Engineer: The target is inositol-1,4,5-trisphosphate 5-phosphatase 1 from Symbiodiniaceae, possibly just one domain of it: MSVTLSAGLKRGKKFCNESFAWFQNLIRCEDGSEMPATELSNTLIGLYFSASWCPPCQYFVHILAQGYRAIREVHGPQAFEVILVPLDVDEKLWELHMSKMPWLSIPLKNREVIVKLFTAHCITEAPRLMILDSQGTTVVENAWGGDHGFGFGLDPLHAYEKLIEELQKMQRGREENDPIEEEPSDVED

The starting minibinder is: QEIDEDERISPFFGDSNRATRKKILEVMLEIFDEVYEKFKHDGKPDDDDEIEKFYRKLKKRLERYQ

Predicted complex (target, then binder):
């Protein structure tokens, strides 16, 4: 199953992920180009709630950026995407903050989407990182915290690899062909 | 009171985390107010009850910082 995030070319088909339609358009932080959120596909998505004026956010953006690049270098550009959900009022400060990021952002003017995201996930603090699967389902509510999450605030590459392993175990344990016992894996590492 | 887990993970952000938490609430309420002013002109969305409940939760939480 090979699906490319963003405008990846597939012969004769365009992917449309309706799970993200209500996010509307996203902005690529590096160059300001827009893309419909419905083009997100086959990737884990980090929702990064952050503000330009927030000192912990200014610190943690560097850790996440290094990890984001590392994850994509090791596991491919489809492995992980991040979407900034900005808690800023000043558009110029948001643009400066966004310019340091290698990922995507909800446009600051899309206040309704921002409010819905904060409401839907009960976000009352920043920085906050959540992980969604490609269907928009939350798989990690607080990825930032070490004890509660997968440690994305310390070592995002390791945290990503641990999360992928856990998700694969959960999918194997949910095979519909119950009551076939899960075979003990002689090759399980 | 238990120690905030975010403060344990990053002891360098202990005091700034509290000040930051207050400002986050203030800025969130400012943004919610902007959205609600738009709703007064355009009509309320179907999920208005959930947004309003969260807005009231934010206001109540901000009171803890006075």
């Amino acid at each position: 199953m090979s699906v490319t995030l963003s405008a990846g070319l597939k012969r004769g088909k365009k992917f449309c992920n309706e799970s993200f339609a209500w996010f509307q358009n996203l902005i690529r932080c590096e160059d300001g180009s827009e893309m419909p959120a419905t083009e997100l596909s086959n990737t884990l998505i980090g929702l990064y709630f952050s503000a330009s004026w927030c000192p912990p956010c200014q610190y943690f953006v560097h850790i996440l950026a290094q990890g984001y690049r590392a994850i994509r270098e090791v596991h491919g550009p489809q492995a992980f995407e991040v979407i900034l959900v900005p808690l800023d009022v000043d558009e110029k400060l948001w643009e400066l903050h966004m310019s340091k990021m290698p990922w995507l952002s909800i446009p600051l003017k899309n206040r309704e989407v921002i409010v819905k995201l904060f409401t839907a996930h009960c976000i009352t603090e920043a920085p906050r990182l959540m992980i969604l699967d490609s269907q928009g389902t939350t798989v990690v509510e607080n990825a930032w915290g070490g004890d509660h999450g997968f440690g994305f605030g310390l070592d995002p590459l390791h945290a990503y690899e641990k999360l992928i392993e856990e998700l694969q175990k959960m999918q194997r344990g949910r095979e519909e062909n119950d009551p076939i016992e899960e075979e003990p894996s002689d090759v399980e590492d | 009171q238990e120690i905030d887990e975010d403060e344990r993970i990053s002891p360098f952000f202990g005091d700034s985390n509290r000040a930051t938490r207050k400002k986050i609430l203030e800025v969130m309420l400012e943004i919610f107010d902007e959205v609600y002013e738009k709703f007064k002109h355009d009509g309320k969305p179907d999920d208005d009850d959930e947004i309003e409940k969260f807005y009231r939760k934010l206001k109540k939480r901000l009171e803890r910082y006075q």

Analyst: All structures and outcomes here come from computed predictions, not from measurements.

Engineer: Is predicted binding preserved, improved or reduced after the binder replacements I9L, M28G, F32I and F54A?

Analyst: Greatly reduced. In the binder's first helix, M28 lies against target L87, F118 and T124, while glycine only grazes F118. In the second, F54 covers target F118, T119 and C122 through T124, while alanine reaches only T119. I32 keeps target V115 and loop residue L9 finds target W144, but the binder shifts. Losing so much hydrophobic bulk probably hurts. The start remains the reference.

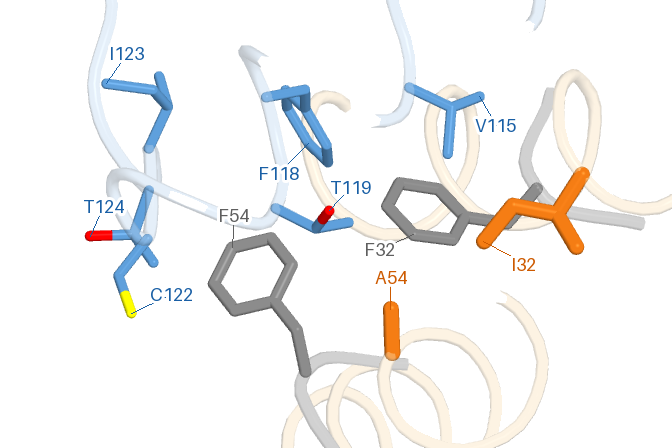
F54A and F32I near target V115, F118 and T119, with old side chains gray, new ones orange and target residues blue. Throughout, dashed lines are the polar contacts of just the one model drawn; the text counts only contacts that most of the models share.

Engineer: Do R21S, F32G, F39G and F54M tend to improve or spoil modelled binding?

Analyst: They spoil it badly. No reliable placement emerges, so the new contacts are unknown. The phenylalanines lie against target V115, E112 and the F118 patch, respectively. Glycine cannot fill their space and also tends to destabilize helices, either of which could contribute.

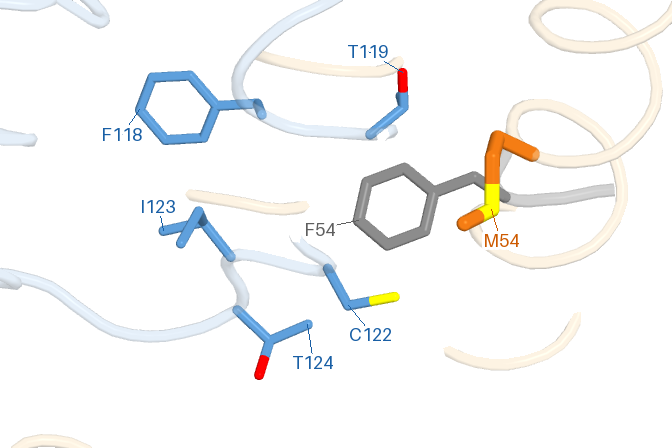
F54M beside target F118, T119 and C122 through T124.

Engineer: Quick check on I9V, F13Y, F32Y and F54Q: predicted gain, loss or wash?

Analyst: A wash, so the reference stays. Q54 covers less than phenylalanine but hydrogen-bonds to the backbone of target I123. Y32 keeps target V115, adds F118 and hydrogen-bonds to T119. In the loop, Y13 gives up target P56 and Y59, and V9 has no steady partner. The new polar bonds may offset the lost packing.

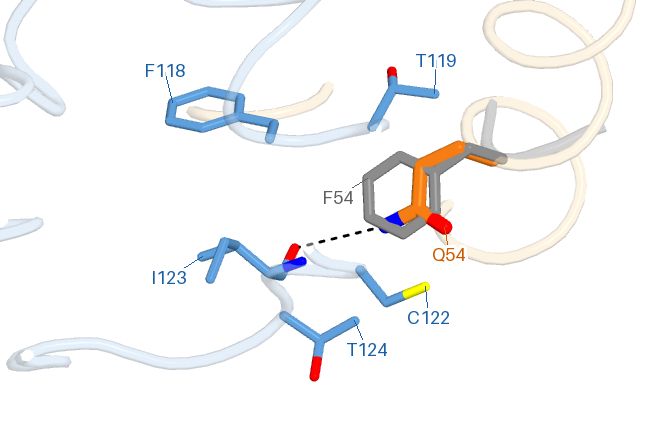
F54Q beside target F118, T119, I123 and T124.

Engineer: Is the expected effect of S16W, K23F and V27W on affinity positive, negative or null?

Analyst: Strongly negative, and the binder cannot be placed with confidence. In the reference, its K23 and V27 both rest on target W53, while its S16 skims target P56. Adding large rings along this helix may overcrowd the site.

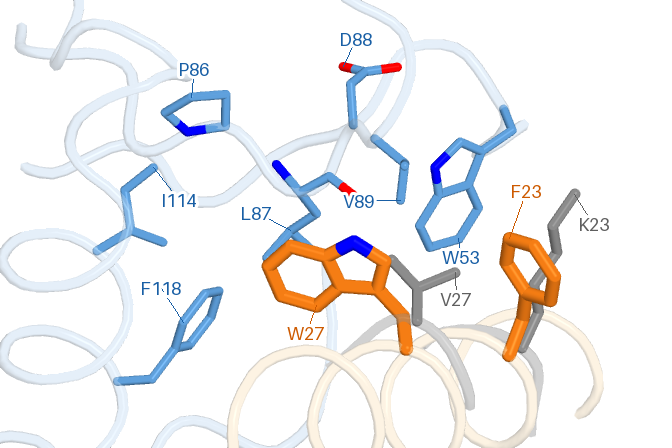
V27W and K23F near target W53, L87 and V89.

Engineer: How should the variant with K23V, E30W and R61N rank against the reference in predicted binding?

Analyst: Far below it. V23 still meets target W53, and W30 meets target V89 just as glutamate does, so the larger ring gains no partner. N61 hardly reaches target T124, which arginine lies against. These contacts don't fully explain so large a drop.

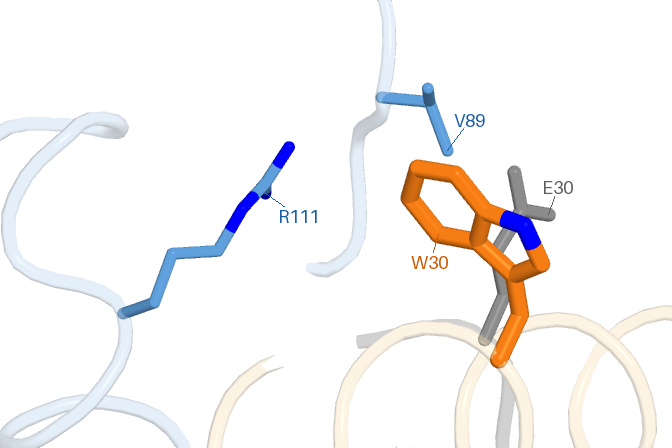
E30W beside target V89 and R111.

Engineer: Is the set N17M, I31D and E50Y a predicted upgrade?

Analyst: No, a downgrade. M17 settles against target P56 and Y50 against target T119 and A120, where the old residues scarcely touch. But D31 trades isoleucine's contacts with target L87 and R111 for V89. The binder shifts, and its E34 loses a salt bridge to R111. A charge may be a poor fit beside L87.

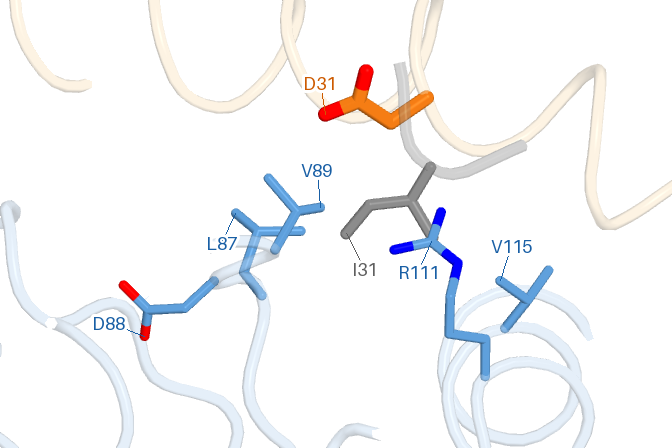
I31D near target L87, V89 and R111.

Engineer: With E5S, I9S, F13I and T20L, is computed binding preserved, improved or reduced?

Analyst: Improved, and this becomes the reference. On the first helix, T20 meets only target C54, whereas leucine spans W53, C54 and P56. That nonpolar fit is the likeliest reason, though this round doesn't isolate it. Loop residues S5, S9 and I13 have no steady partners, so F13's contacts with target P56 and Y59 seem dispensable.

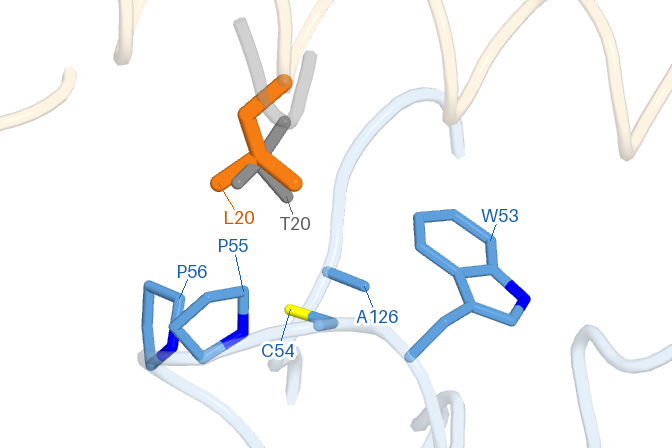
T20L beside target W53, C54 and P56.

Engineer: Would L20I, I31L and L58I tend to improve or spoil predicted binding?

Analyst: They tend to spoil it. I20 touches target P55 and P56 but gives up W53 and C54. L31 keeps target L87 and R111 and adds V89, while I58 loses leucine's faint touch on target T124. The binder moves, and its F32 leaves target F118. These replacements only rearrange branching, so shape seems to matter as well as hydrophobicity.

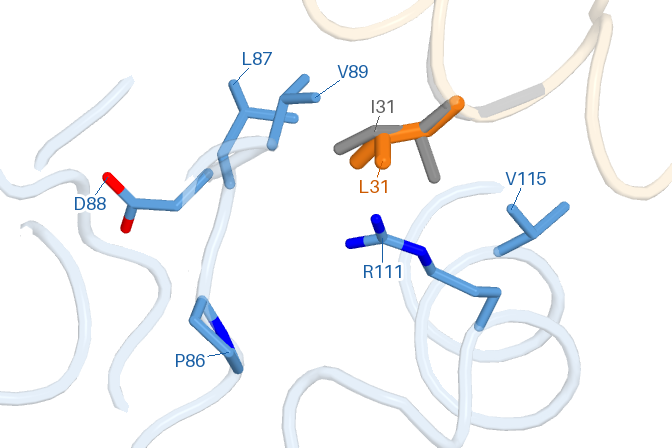
I31L near target L87, V89 and R111.

Engineer: E7K, F39W and R61Y: gain, loss or wash in the prediction?

Analyst: A gain, carried forward as the new reference. W39 lies against target E112 as phenylalanine does, and adds a hydrogen bond, something its ring NH allows. Y61 stays against target T124 without arginine's hydrogen bond, and K7 has no steady partner. Binder M28 and F54 gain target I123, and binder I31 gains target F118. Better seating may help, but the credit can't be divided.

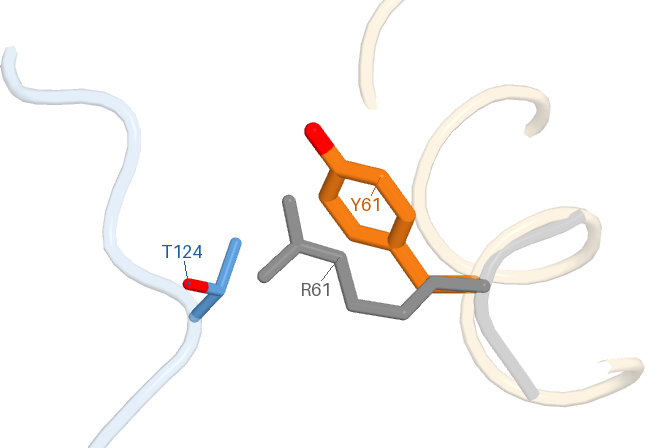
R61Y beside target T124.

Engineer: Do K23E, W39Y, E50H and F54K have a positive, negative or null effect on modelled affinity?

Analyst: Very negative. K54 retains only target T119 from phenylalanine's broad patch, Y39 lacks the hydrogen bond to target E112, and the binder shifts. E23 still meets target W53, while H50 loses a marginal contact with T119. Unlike the earlier glutamine, K54 makes no backbone hydrogen bond that might compensate.

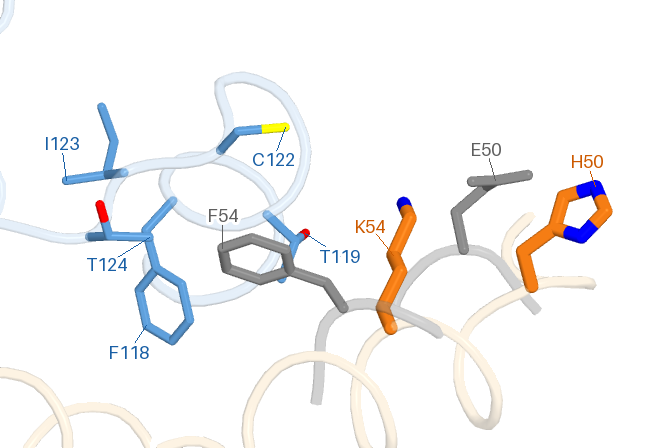
F54K and E50H near target F118, T119 and T124.

Engineer: Where is the variant with V27D, F32I and W39Y expected to rank?

Analyst: Below the reference. I32 keeps target V115 and F118, and Y39 keeps the hydrogen bond to target E112. D27 swaps valine's packing on target W53 for a hydrogen bond and touches V89. Meanwhile, binder L20 loses target C54, and binder M28 loses target L87 and T124. The new bond may not repay that looser fit.

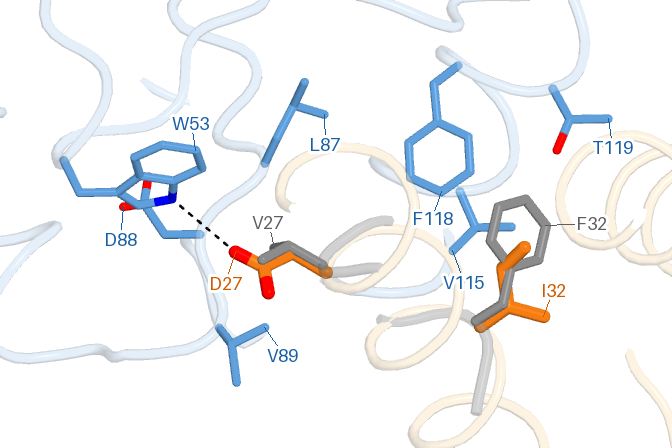
V27D and F32I near target W53, V89, V115 and F118.

Engineer: Would K23R, M28Q, I31L and W39Y be a predicted upgrade?

Analyst: No, a steep downgrade. R23 and Y39 keep their target partners, W53 and E112. Q28 holds target L87 and hydrogen-bonds to the I123 backbone, but loses methionine's packing against F118, I123 and T124. L31 trades target F118 for R111, and binder F32 also leaves F118. Uncovering that ring is a plausible cause.

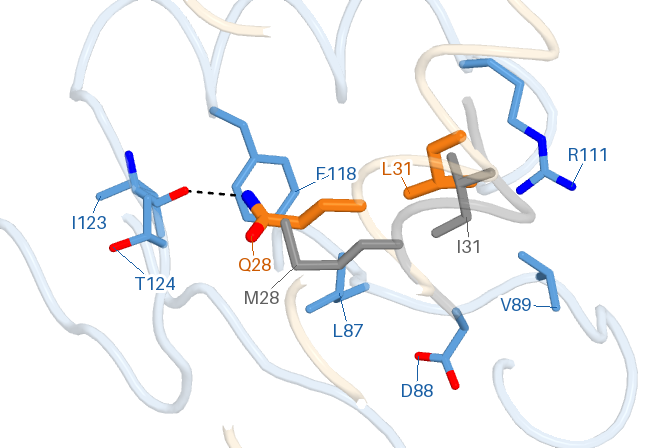
I31L and M28Q near target L87, R111, F118 and I123.

Engineer: After L20F, K23F, F32W and E34Y, is predicted binding preserved, improved or reduced?

Analyst: Sharply reduced, with no trustworthy arrangement to inspect. Binder L20 and K23 sit against target W53, and binder F32 against target V115 and F118, so larger rings may not fit. Tyrosine also cannot reproduce E34's salt bridge to target R111.

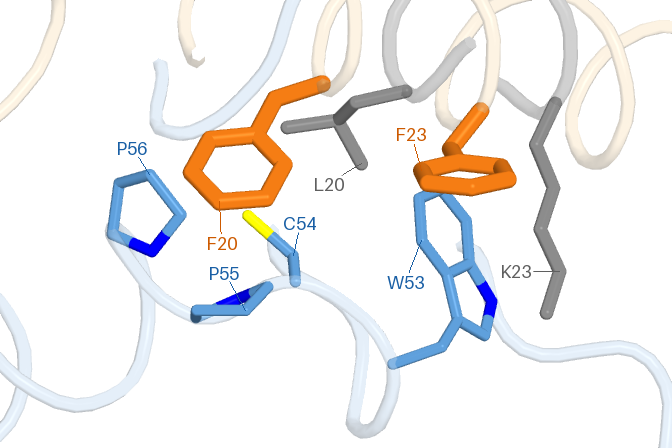
L20F and K23F beside target W53, C54 and P56.

Engineer: Do I13F, K23R and V27D tend to improve or spoil computed binding?

Analyst: They spoil it considerably. F13 regains target P56, R23 stays against target W53, and D27 again hydrogen-bonds to W53 instead of packing there. The binder shifts: its K38 gains a salt bridge to target E112, but its W39 loses E112 and its I31 loses target F118. Changes near W53 may unsettle the far end of the helix.

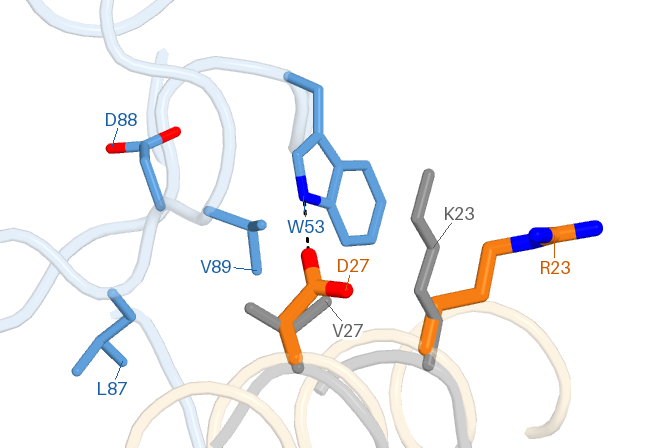
V27D and K23R near target W53 and V89.

Engineer: And L20M, K23L, E34S and I51V: predicted gain, loss or wash?

Analyst: A heavy loss. M20 keeps target W53 and C54 but misses P56, and S34 cannot form the salt bridge to target R111. L23 still meets W53, and V51 rests on target V115 instead of brushing K116 and T119. Binder M28 and F54 lose target I123, and binder I31 loses target F118. Several losses probably add up.

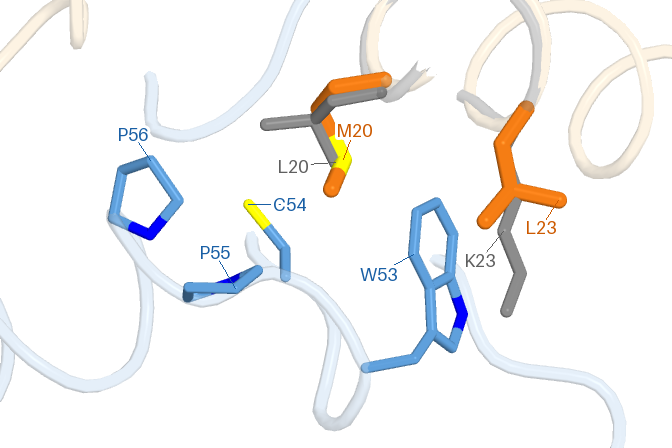
L20M and K23L beside target W53, C54 and P56.

Engineer: Which design comes out best overall?

Analyst: The one carrying E5S, E7K, I9S, F13I, T20L, F39W and R61Y. It has a confidently modelled interface and is predicted to bind far better than the start: QEIDSDKRSSPFIGDSNRALRKKILEVMLEIFDEVYEKWKHDGKPDDDDEIEKFYRKLKKYLERYQ

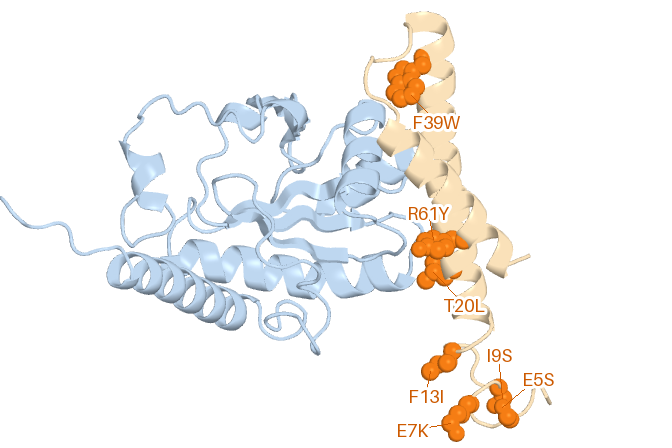
The final complex, with the target pale blue, the binder pale orange and side chains that differ from the start as orange spheres.

Engineer: What does this target want from a binder?

Analyst: The predictions favor a helix with a closely fitted, largely nonpolar face. Binder L20, I24 and V27 gather around target W53 with the long side chain of K23. Binder M28, I31 and F32 cover the target's L87, V115 and F118 patch. Further along, binder E34 supplies an acid for target R111, V35 packs beside it, and W39 offers target E112 a ring that can hydrogen-bond. On the second helix, F54 spreads from target F118 to T124, with Y61 alongside. The early loop seems to tolerate change.

The predictions disfavor glycine at the interface, added rings around target W53, aspartate at binder positions 27 and 31, and replacing binder K23. Hydrogen-bonding Q54 and Y32 appear tolerable together. Every round combines replacements, so each single-position preference is an inference.